A histidine on a helix of Enhancer of rudimentary (erh) from Anaeramoeba flamelloides marked the site addressed by this nanobody, with aromatic residues and polar loops nearby. All structures and binding outcomes described here came from computation, and none was measured.

Target sequence: MSKREKHTILLLQISENRSSRTYYDYPTVTAAMNGICSIFEQKLREHTKNRNVEYDTEDINYFLDNITDISCLVLDFETNQYSPRSRNWIKERLKKHLIKISRRNENY

Starting nanobody: EVQLVESGGGLVQPGRSLTLSCAASGFISNFPYVGWYRQAPGKQRELVAAIILKNIYDADSVKGRFTISRDNAKNSIYLQMNSLRPEDTALYYCAAQSFRSDFDYWGQGTQVTVSS

Folding the sequences together gives this model.
């Protein structure tokens, strides 16, 4: 089994309103990190009207710390069960993901 | 949970300067969006200047004359208004937004009147 194909379920509640609770289904942890970036970027665009906004790891960490709830379930191939991952775990994985995205942007 | 209170408005002559202040009752130092808006009688509210994360935006009508800033230690937002013109006459509002809230926080406004 490939480590690259760890099915990941993102559990998310952005606002205090319970109706904002939702989940997302991703084929990999990397895809889930892309998904989180897309959600964050959409929130930024709601306020910028026709302007792109530059951000760094501190900005998205602030987002993750200031939403109501975030966690994910990651398929553990050893046990064939989903392991829960905390907000802090997500923050660390996303930090590495943002560094990779920054290097990709330099190449194109 | 957050209240914003503007101050520093008043009656000034054209060409003079004013500094508007916005004090927050709740912690806003890491809010992704803070800004100043204005509304003249009979007109729509318009954005004057904003700080969005680390980016600064201003309206074309005030470009080069107005400067937004924030002081996280004082939990405050400022608008430095230079070279004031009669068309800058308006009620000026401070606004802030967190990721967690479904709504913006707004102050009650402070009046700026530019007249000879």
């Amino acid at each position: 089994m490939s480590k690259r194909e760890k099915h990941t379920i993102l559990l998310l509640q952005i606002s205090e309103n319970r109706s904002s609770r939702t989940y997302y289904d991703y084929p990999t942890v990397t895809a889930a990190m892309n998904g989180i970036c897309s959600i964050f970027e959409q929130k930024l665009r709601e306020h910028t009207k026709n302007r792109n906004v530059e951000y760094d790891t501190e900005d998205i960490n602030y987002f993750l710390d200031n939403i109501t709830d975030i966690s994910c379930l990651v398929l553990d191939f050893e046990t064939n069960q989903y392991s829960p991952r905390s907000r802090n775990w997500i923050k660390e994985r996303l930090k590495k993901h943002l560094i990779k995205i920054s290097r990709r942007n330099e190449n194109y | 949970e957050v209240q914003l209170v503007e101050s520093g408005g008043g009656l000034v002559q054209p060409g003079r300067s004013l500094t508007l202040s916005c004090a927050a009752s709740g912690f806003i130092s890491n809010f992704p969006y803070v800004g100043w808006y204005r509304q003249a009688p009979g007109k729509q509210r318009e954005l004057v200047a904003a700080i969005i994360l680390k980016n600064i935006y201003d309206a074309d009508s005030v470009k080069g004359r107005f400067t937004i800033s924030r002081d996280n230690a004082k939990n405050s937002i400022y608008l430095q208004m230079n070279s004031l013109r009669p068309e800058d006459t308006a009620l000026y509002y401070c606004a802030a937004q967190s990721f967690r809230s479904d709504f913006d926080y707004w102050g009650q406004g402070t009046q700026v009147t530019v007249s000879s």

Residues are numbered sequentially along each chain, without an antibody numbering scheme. At the start, that histidine, His47, lay against the binder's Tyr33 and Gln97, while binder Lys54 formed salt bridges with target Asp56 and Asp59. Each mutant was made from the current lead, the best design up to that point.

Changing phenylalanine 99 to tryptophan in CDR3 was predicted to be beneficial. Both rings touched the target's Lys43 and Phe63, but tryptophan exchanged Tyr62 for Phe40, Leu44 and His47, suggesting broader coverage of the helical surface. Binder Asn30 also gained a hydrogen bond to target Asn66. This mutant became the current lead.

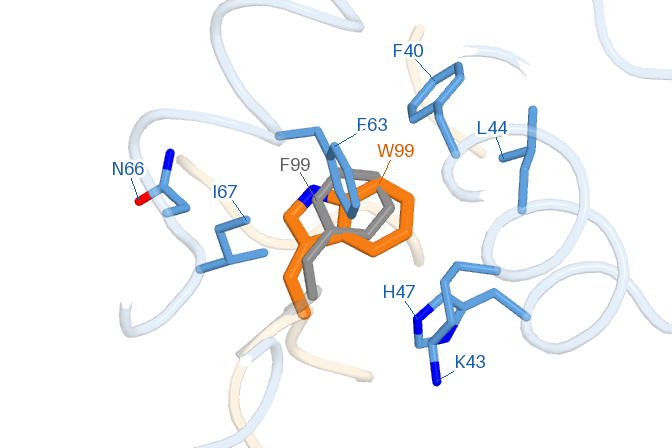
Phenylalanine 99 to tryptophan, with the old side chain in gray, the new one in orange and target residues, including Phe40, Leu44 and Phe63, in blue. Dashes in these pictures mark polar contacts in a single prediction; a bond that most other predictions lack is treated as absent in the text.

With tryptophan 99 to valine, the modelled interaction got much weaker. The binder could no longer be placed reliably, perhaps because a short, branched side chain could not span the target surface around Lys43 and Phe63 as either ring had.

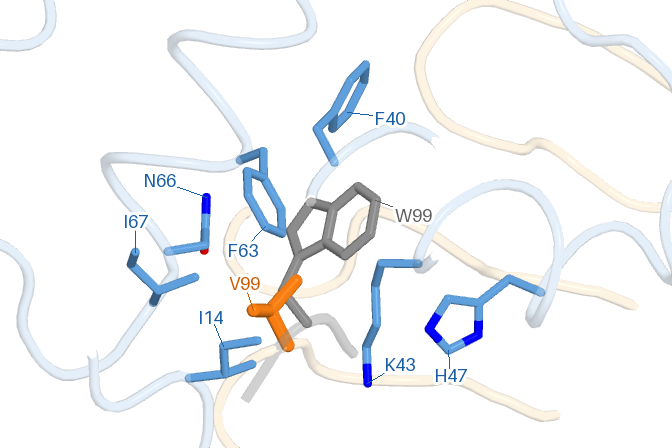
Tryptophan 99 to valine, near target Phe40, Lys43 and Phe63.

Next door in CDR3, arginine 100 to tyrosine was computed to be strongly unfavorable. Arginine had held target Glu16 through a salt bridge and a backbone hydrogen bond while resting on Asn66 and Ile67. Tyrosine lacks its charge and flexibility, but no trustworthy pose emerged to show what mattered.

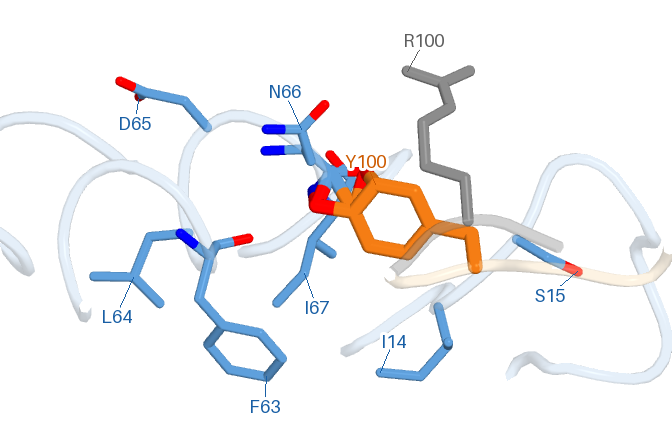
Arginine 100 to tyrosine, with target Ser15, Asn66 and Ile67.

In CDR1, proline 32 to phenylalanine was expected to help. Proline had touched only His47 on the target, whereas the aromatic ring also reached Leu44, plausibly burying more nonpolar surface. The backbone of binder Ser29 gained a hydrogen bond to target Tyr62, and binder Asn30 let go of target Asn66. The substitution was kept.

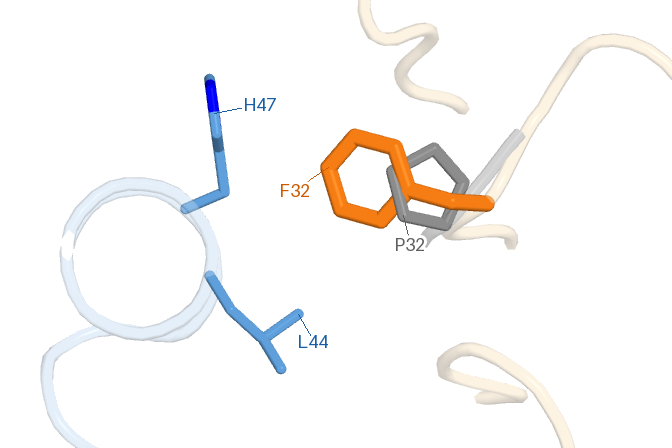
Proline 32 to phenylalanine, beside target Leu44 and His47.

The arginine 100 to serine mutant was expected to be a weaker binder than the current lead. Its backbone hydrogen bond with target Glu16 survived, but the salt bridge and the packing against Glu16, Asn66 and Ile67 disappeared, implying that the long side chain itself contributed.

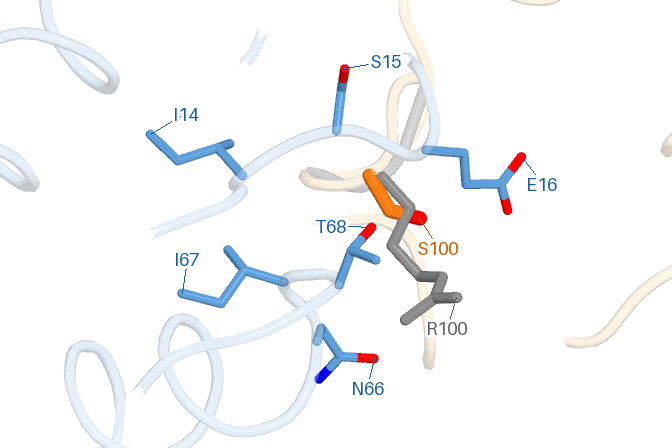
Arginine 100 to serine, with target Glu16, Asn66 and Ile67.

Reverting tryptophan 99 to phenylalanine was predicted to be neutral. The smaller ring left the target's Phe40 and Leu44, picked up Tyr62, and retained Lys43, Phe63 and Asn66. Tryptophan stayed, although its earlier advantage was not evident in this background.

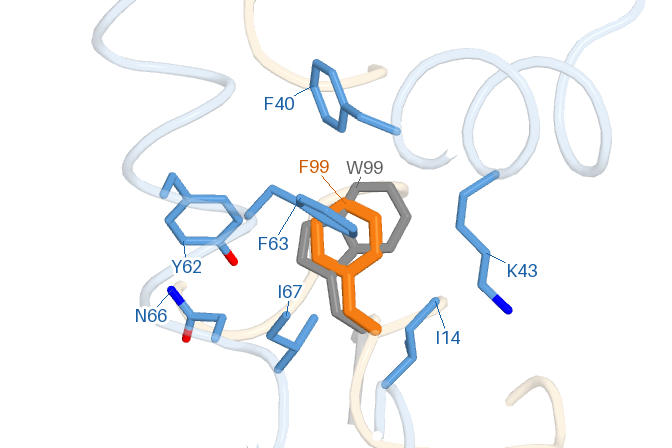
Tryptophan 99 to phenylalanine, among target Phe40, Tyr62 and Phe63.

The modelled interaction got stronger with glutamine 97 to lysine in CDR3. Both residues lay against target His47, but glutamine had hydrogen-bonded to its side chain and lysine bonded to its backbone. Lysine's extra reach may have brought its amine to the carbonyl oxygen. Binder Trp99 also gained contact with target Tyr62, and the mutant became the current lead.

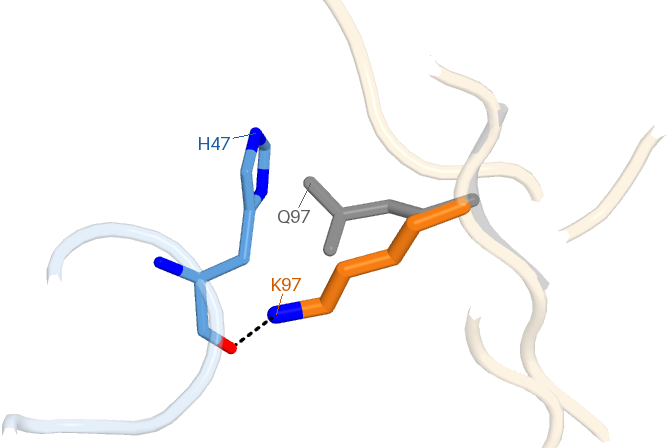
Glutamine 97 to lysine, next to target His47.

Lysine 97 to asparagine was predicted to be deleterious. Asparagine still touched target His47 but made no hydrogen bond to it, probably because it was too short. Binder Leu53 also lost contact with target Val53.

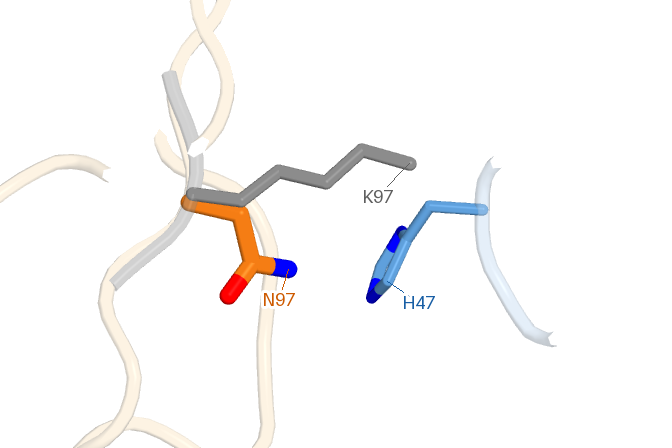
Lysine 97 to asparagine, next to target His47.

With Lys97 in place, tryptophan 99 to phenylalanine was computed to make little difference. The ring traded the target's Phe40 and Leu44 for Asn66 and Ile67, while binder Leu53 took up contact with Phe40, possibly in compensation. The current lead was unchanged.

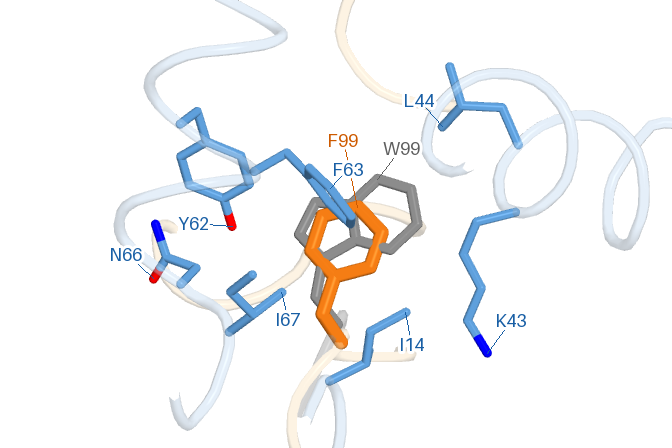
Tryptophan 99 to phenylalanine, with target Leu44, Tyr62, Asn66 and Ile67.

Together, phenylalanine 31 to tyrosine in CDR1 and asparagine 55 to aspartate in CDR2 were expected to hurt. Residue 31 lost a glancing contact with target Tyr62, while residue 55 kept its packing against target Val53 and its hydrogen bond to the Glu54 backbone. Binder Tyr57 parted from target Arg51. A new negative charge near the target's Glu54 and Asp56 may have been costly, but neither substitution was tested alone.

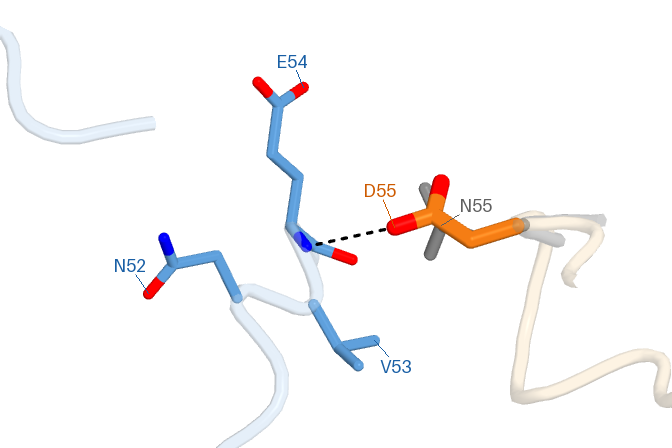
Asparagine 55 to aspartate, alongside target Asn52, Val53 and Glu54.

Isoleucine 52 to tryptophan in CDR2 was predicted to be highly deleterious. Tryptophan met the same target residues, Thr48 and Val53, but contacts were lost elsewhere: binder Phe32 left target Leu44, binder Leu53 left Val53, and binder Arg100 lost its salt bridge. The bulky ring may have shifted the whole nanobody.

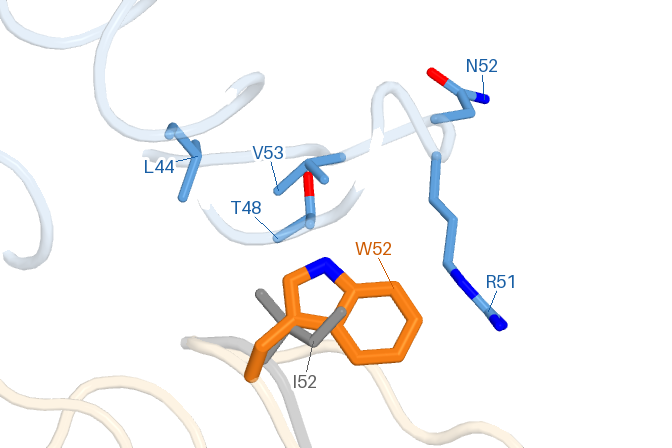
Isoleucine 52 to tryptophan, with target Leu44, Thr48 and Val53.

Pairing tryptophan 99 to phenylalanine with serine 101 to alanine, both in CDR3, left the modelled interaction about as strong as before. Phenylalanine kept the target's Lys43, Tyr62 and Phe63 and swapped Phe40 and Leu44 for Ile67, while residue 101 only grazed target Ser15 in either form. The binder's Lys97 hydrogen bond and Arg100 salt bridge were lost without evident net cost. The pair was not adopted.

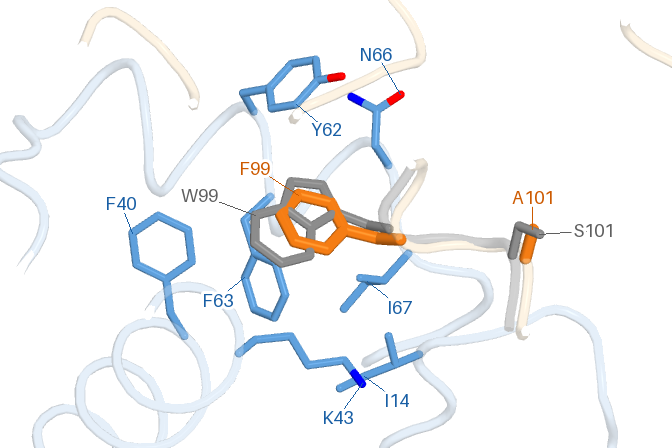
Tryptophan 99 to phenylalanine and serine 101 to alanine, with target Ile14, Tyr62 and Phe63.

Lysine 97 to threonine was computed to be unfavorable. Like asparagine, threonine stayed against target His47 without bonding to its backbone, which again suggested a need for length. Binder Tyr57 also lost target Arg51.

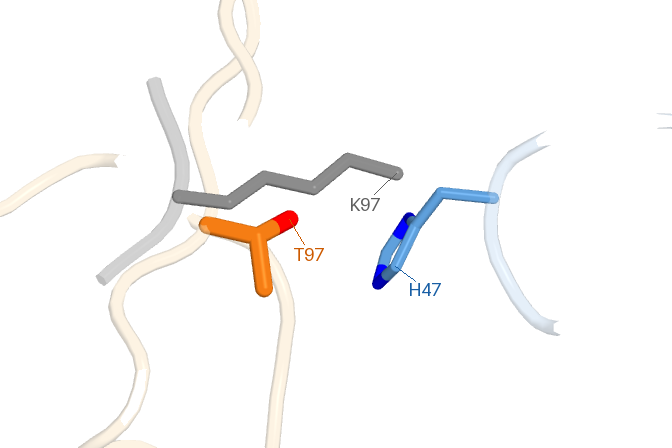
Lysine 97 to threonine, beside target His47.

A mutant combining isoleucine 52 to alanine with tryptophan 99 to phenylalanine was predicted to be neutral. Alanine lost target Val53 and scarcely reached Thr48, and phenylalanine settled against target Tyr62, Phe63, Asn66 and Ile67. New contacts from binder Leu53 to target Phe40 and Tyr62 may have offset the losses. The current lead stayed as it was.

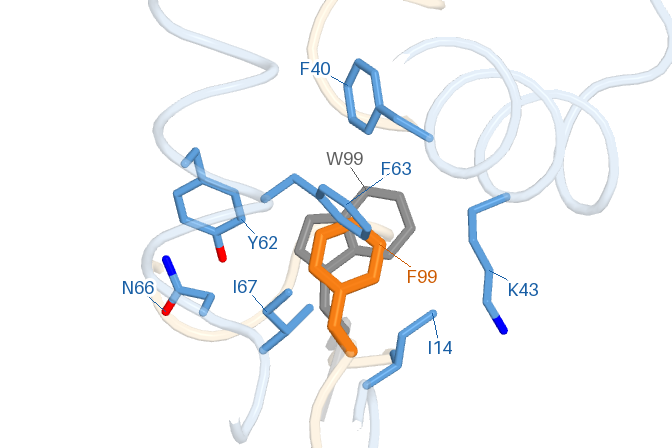
Tryptophan 99 to phenylalanine, near target Tyr62, Phe63, Asn66 and Ile67.

Isoleucine 52 to alanine with tyrosine 57 to aspartate, both in CDR2, gave what was expected to be a stronger binder. Residue 52 moved from the target's Thr48 and Val53 to His47. Residue 57 left target Arg51, Asn52 and Val53 and instead hydrogen-bonded to Thr48 and the backbone of Lys49, packing against both. Two smaller side chains may have let the loop reseat, with aspartate suiting the nearby positive lysine. Their separate shares were unresolved, and both were carried forward.

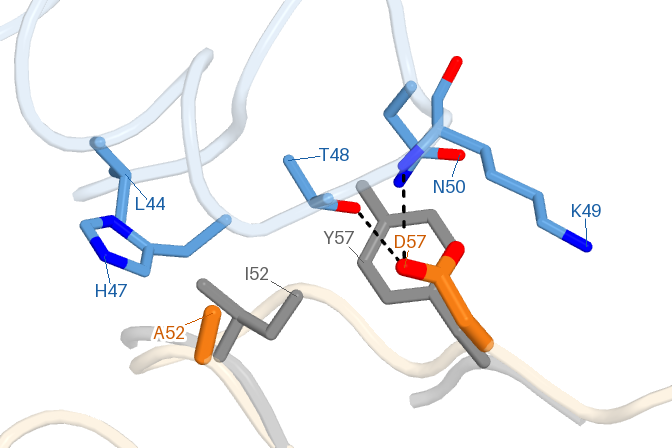
Tyrosine 57 to aspartate and isoleucine 52 to alanine, with the old binder laid onto the new pose near target His47, Thr48 and Lys49.

Aspartate 58 to glutamate in CDR2 was expected neither to help nor to hurt. Both acids merely brushed target Lys49, so the added length apparently found no use, and aspartate remained.

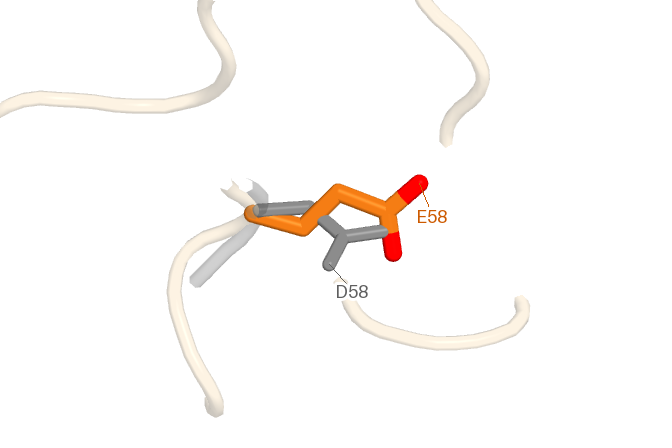
Aspartate 58 to glutamate, with no target residue close enough to be drawn.

Tryptophan 99 to phenylalanine together with aspartate 104 to proline, also in CDR3, was computed to be favorable. Residue 99 exchanged target Phe40 for Ile67, and the backbone of binder Asp58 gained a hydrogen bond to target Lys49. Residue 104 had no lasting target contact before or after. Since phenylalanine had been neutral in earlier backgrounds, proline may have helped by stiffening the loop or removing a charge, but it was never tested alone and the contacts did not settle the cause. Both substitutions entered the current lead.

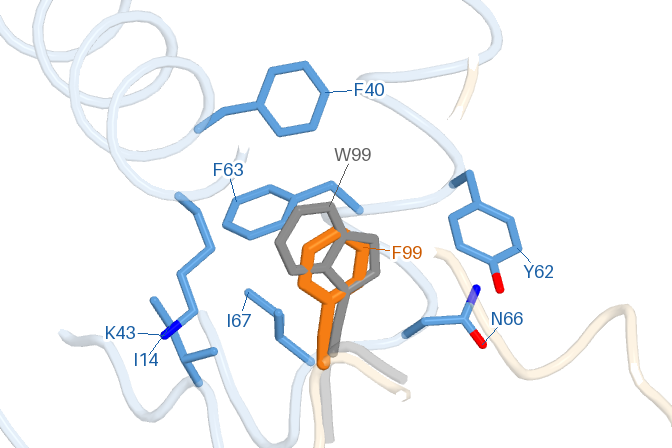
Tryptophan 99 to phenylalanine, among target Phe40, Lys43, Phe63 and Ile67.

The modelled interaction was essentially unchanged by alanine 59 to glutamine in CDR2. Alanine had only skimmed target Lys49, and glutamine found no steady partner, as might be expected at the rim of an interface. Alanine was retained.

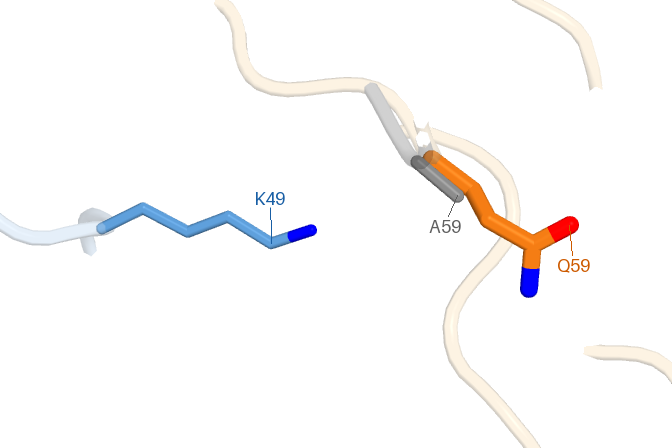
Alanine 59 to glutamine, with target Lys49.

In this background, arginine 100 to tyrosine was predicted to be deleterious. Tyrosine preserved the backbone hydrogen bond with target Glu16 but lost the packing against Ile67. Arginine made no salt bridge in the current lead, so its advantage probably involved shape and reach as well as any effect of charge.

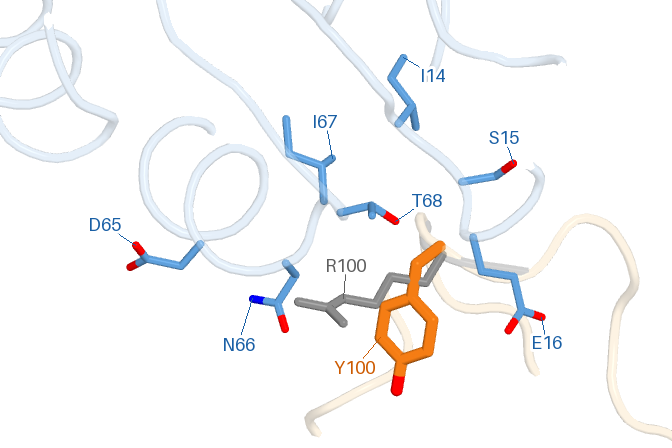
Arginine 100 to tyrosine, near target Glu16, Asn66 and Ile67.

The best design overall carried proline 32 to phenylalanine, isoleucine 52 to alanine, tyrosine 57 to aspartate, glutamine 97 to lysine and aspartate 104 to proline, with position 99 back at its original phenylalanine. It was expected to be a much stronger binder than the starting nanobody, and its interface was modelled with confidence.

Final nanobody: EVQLVESGGGLVQPGRSLTLSCAASGFISNFFYVGWYRQAPGKQRELVAAIALKNIDDADSVKGRFTISRDNAKNSIYLQMNSLRPEDTALYYCAAKSFRSDFPYWGQGTQVTVSS

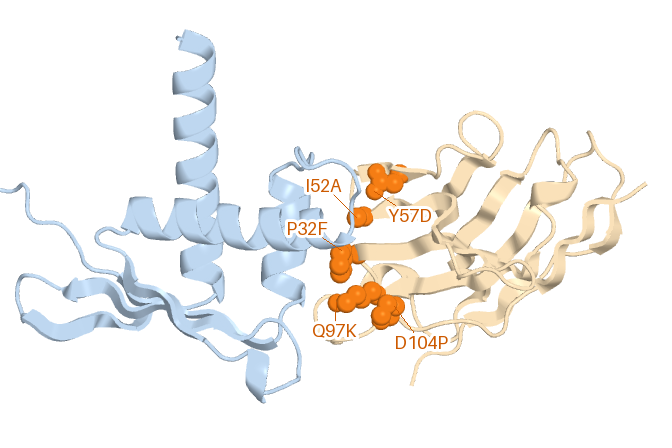
The final complex, with the target in pale blue, the binder in pale orange and side chains that differ from the start as orange spheres.

Against this target, the predictions favored an aromatic ring at binder position 99, facing the target's Lys43, Tyr62 and Phe63, with phenylalanine and tryptophan serving about equally in most backgrounds. Around target His47, they favored phenylalanine at binder position 32 and a long lysine at 97. Arginine was preferred at 100, beside target Glu16 and Ile67. A small residue at 52 paired with aspartate at 57 suited the target's His47 to Lys49 stretch, and proline at 104 was favored in company with Phe99. The binder's hydrophobic Leu53, against target Phe40 and Leu44, and its positive Lys54, paired with target Asp56 and Asp59, also carried the modelled interface, although neither was varied.

The predictions disfavored valine at binder position 99, tryptophan at 52, serine or tyrosine at 100, short polar side chains at 97, and tyrosine at 31 combined with aspartate at 55. They were largely indifferent to the substitutions tried at the peripheral positions 58, 59 and 101.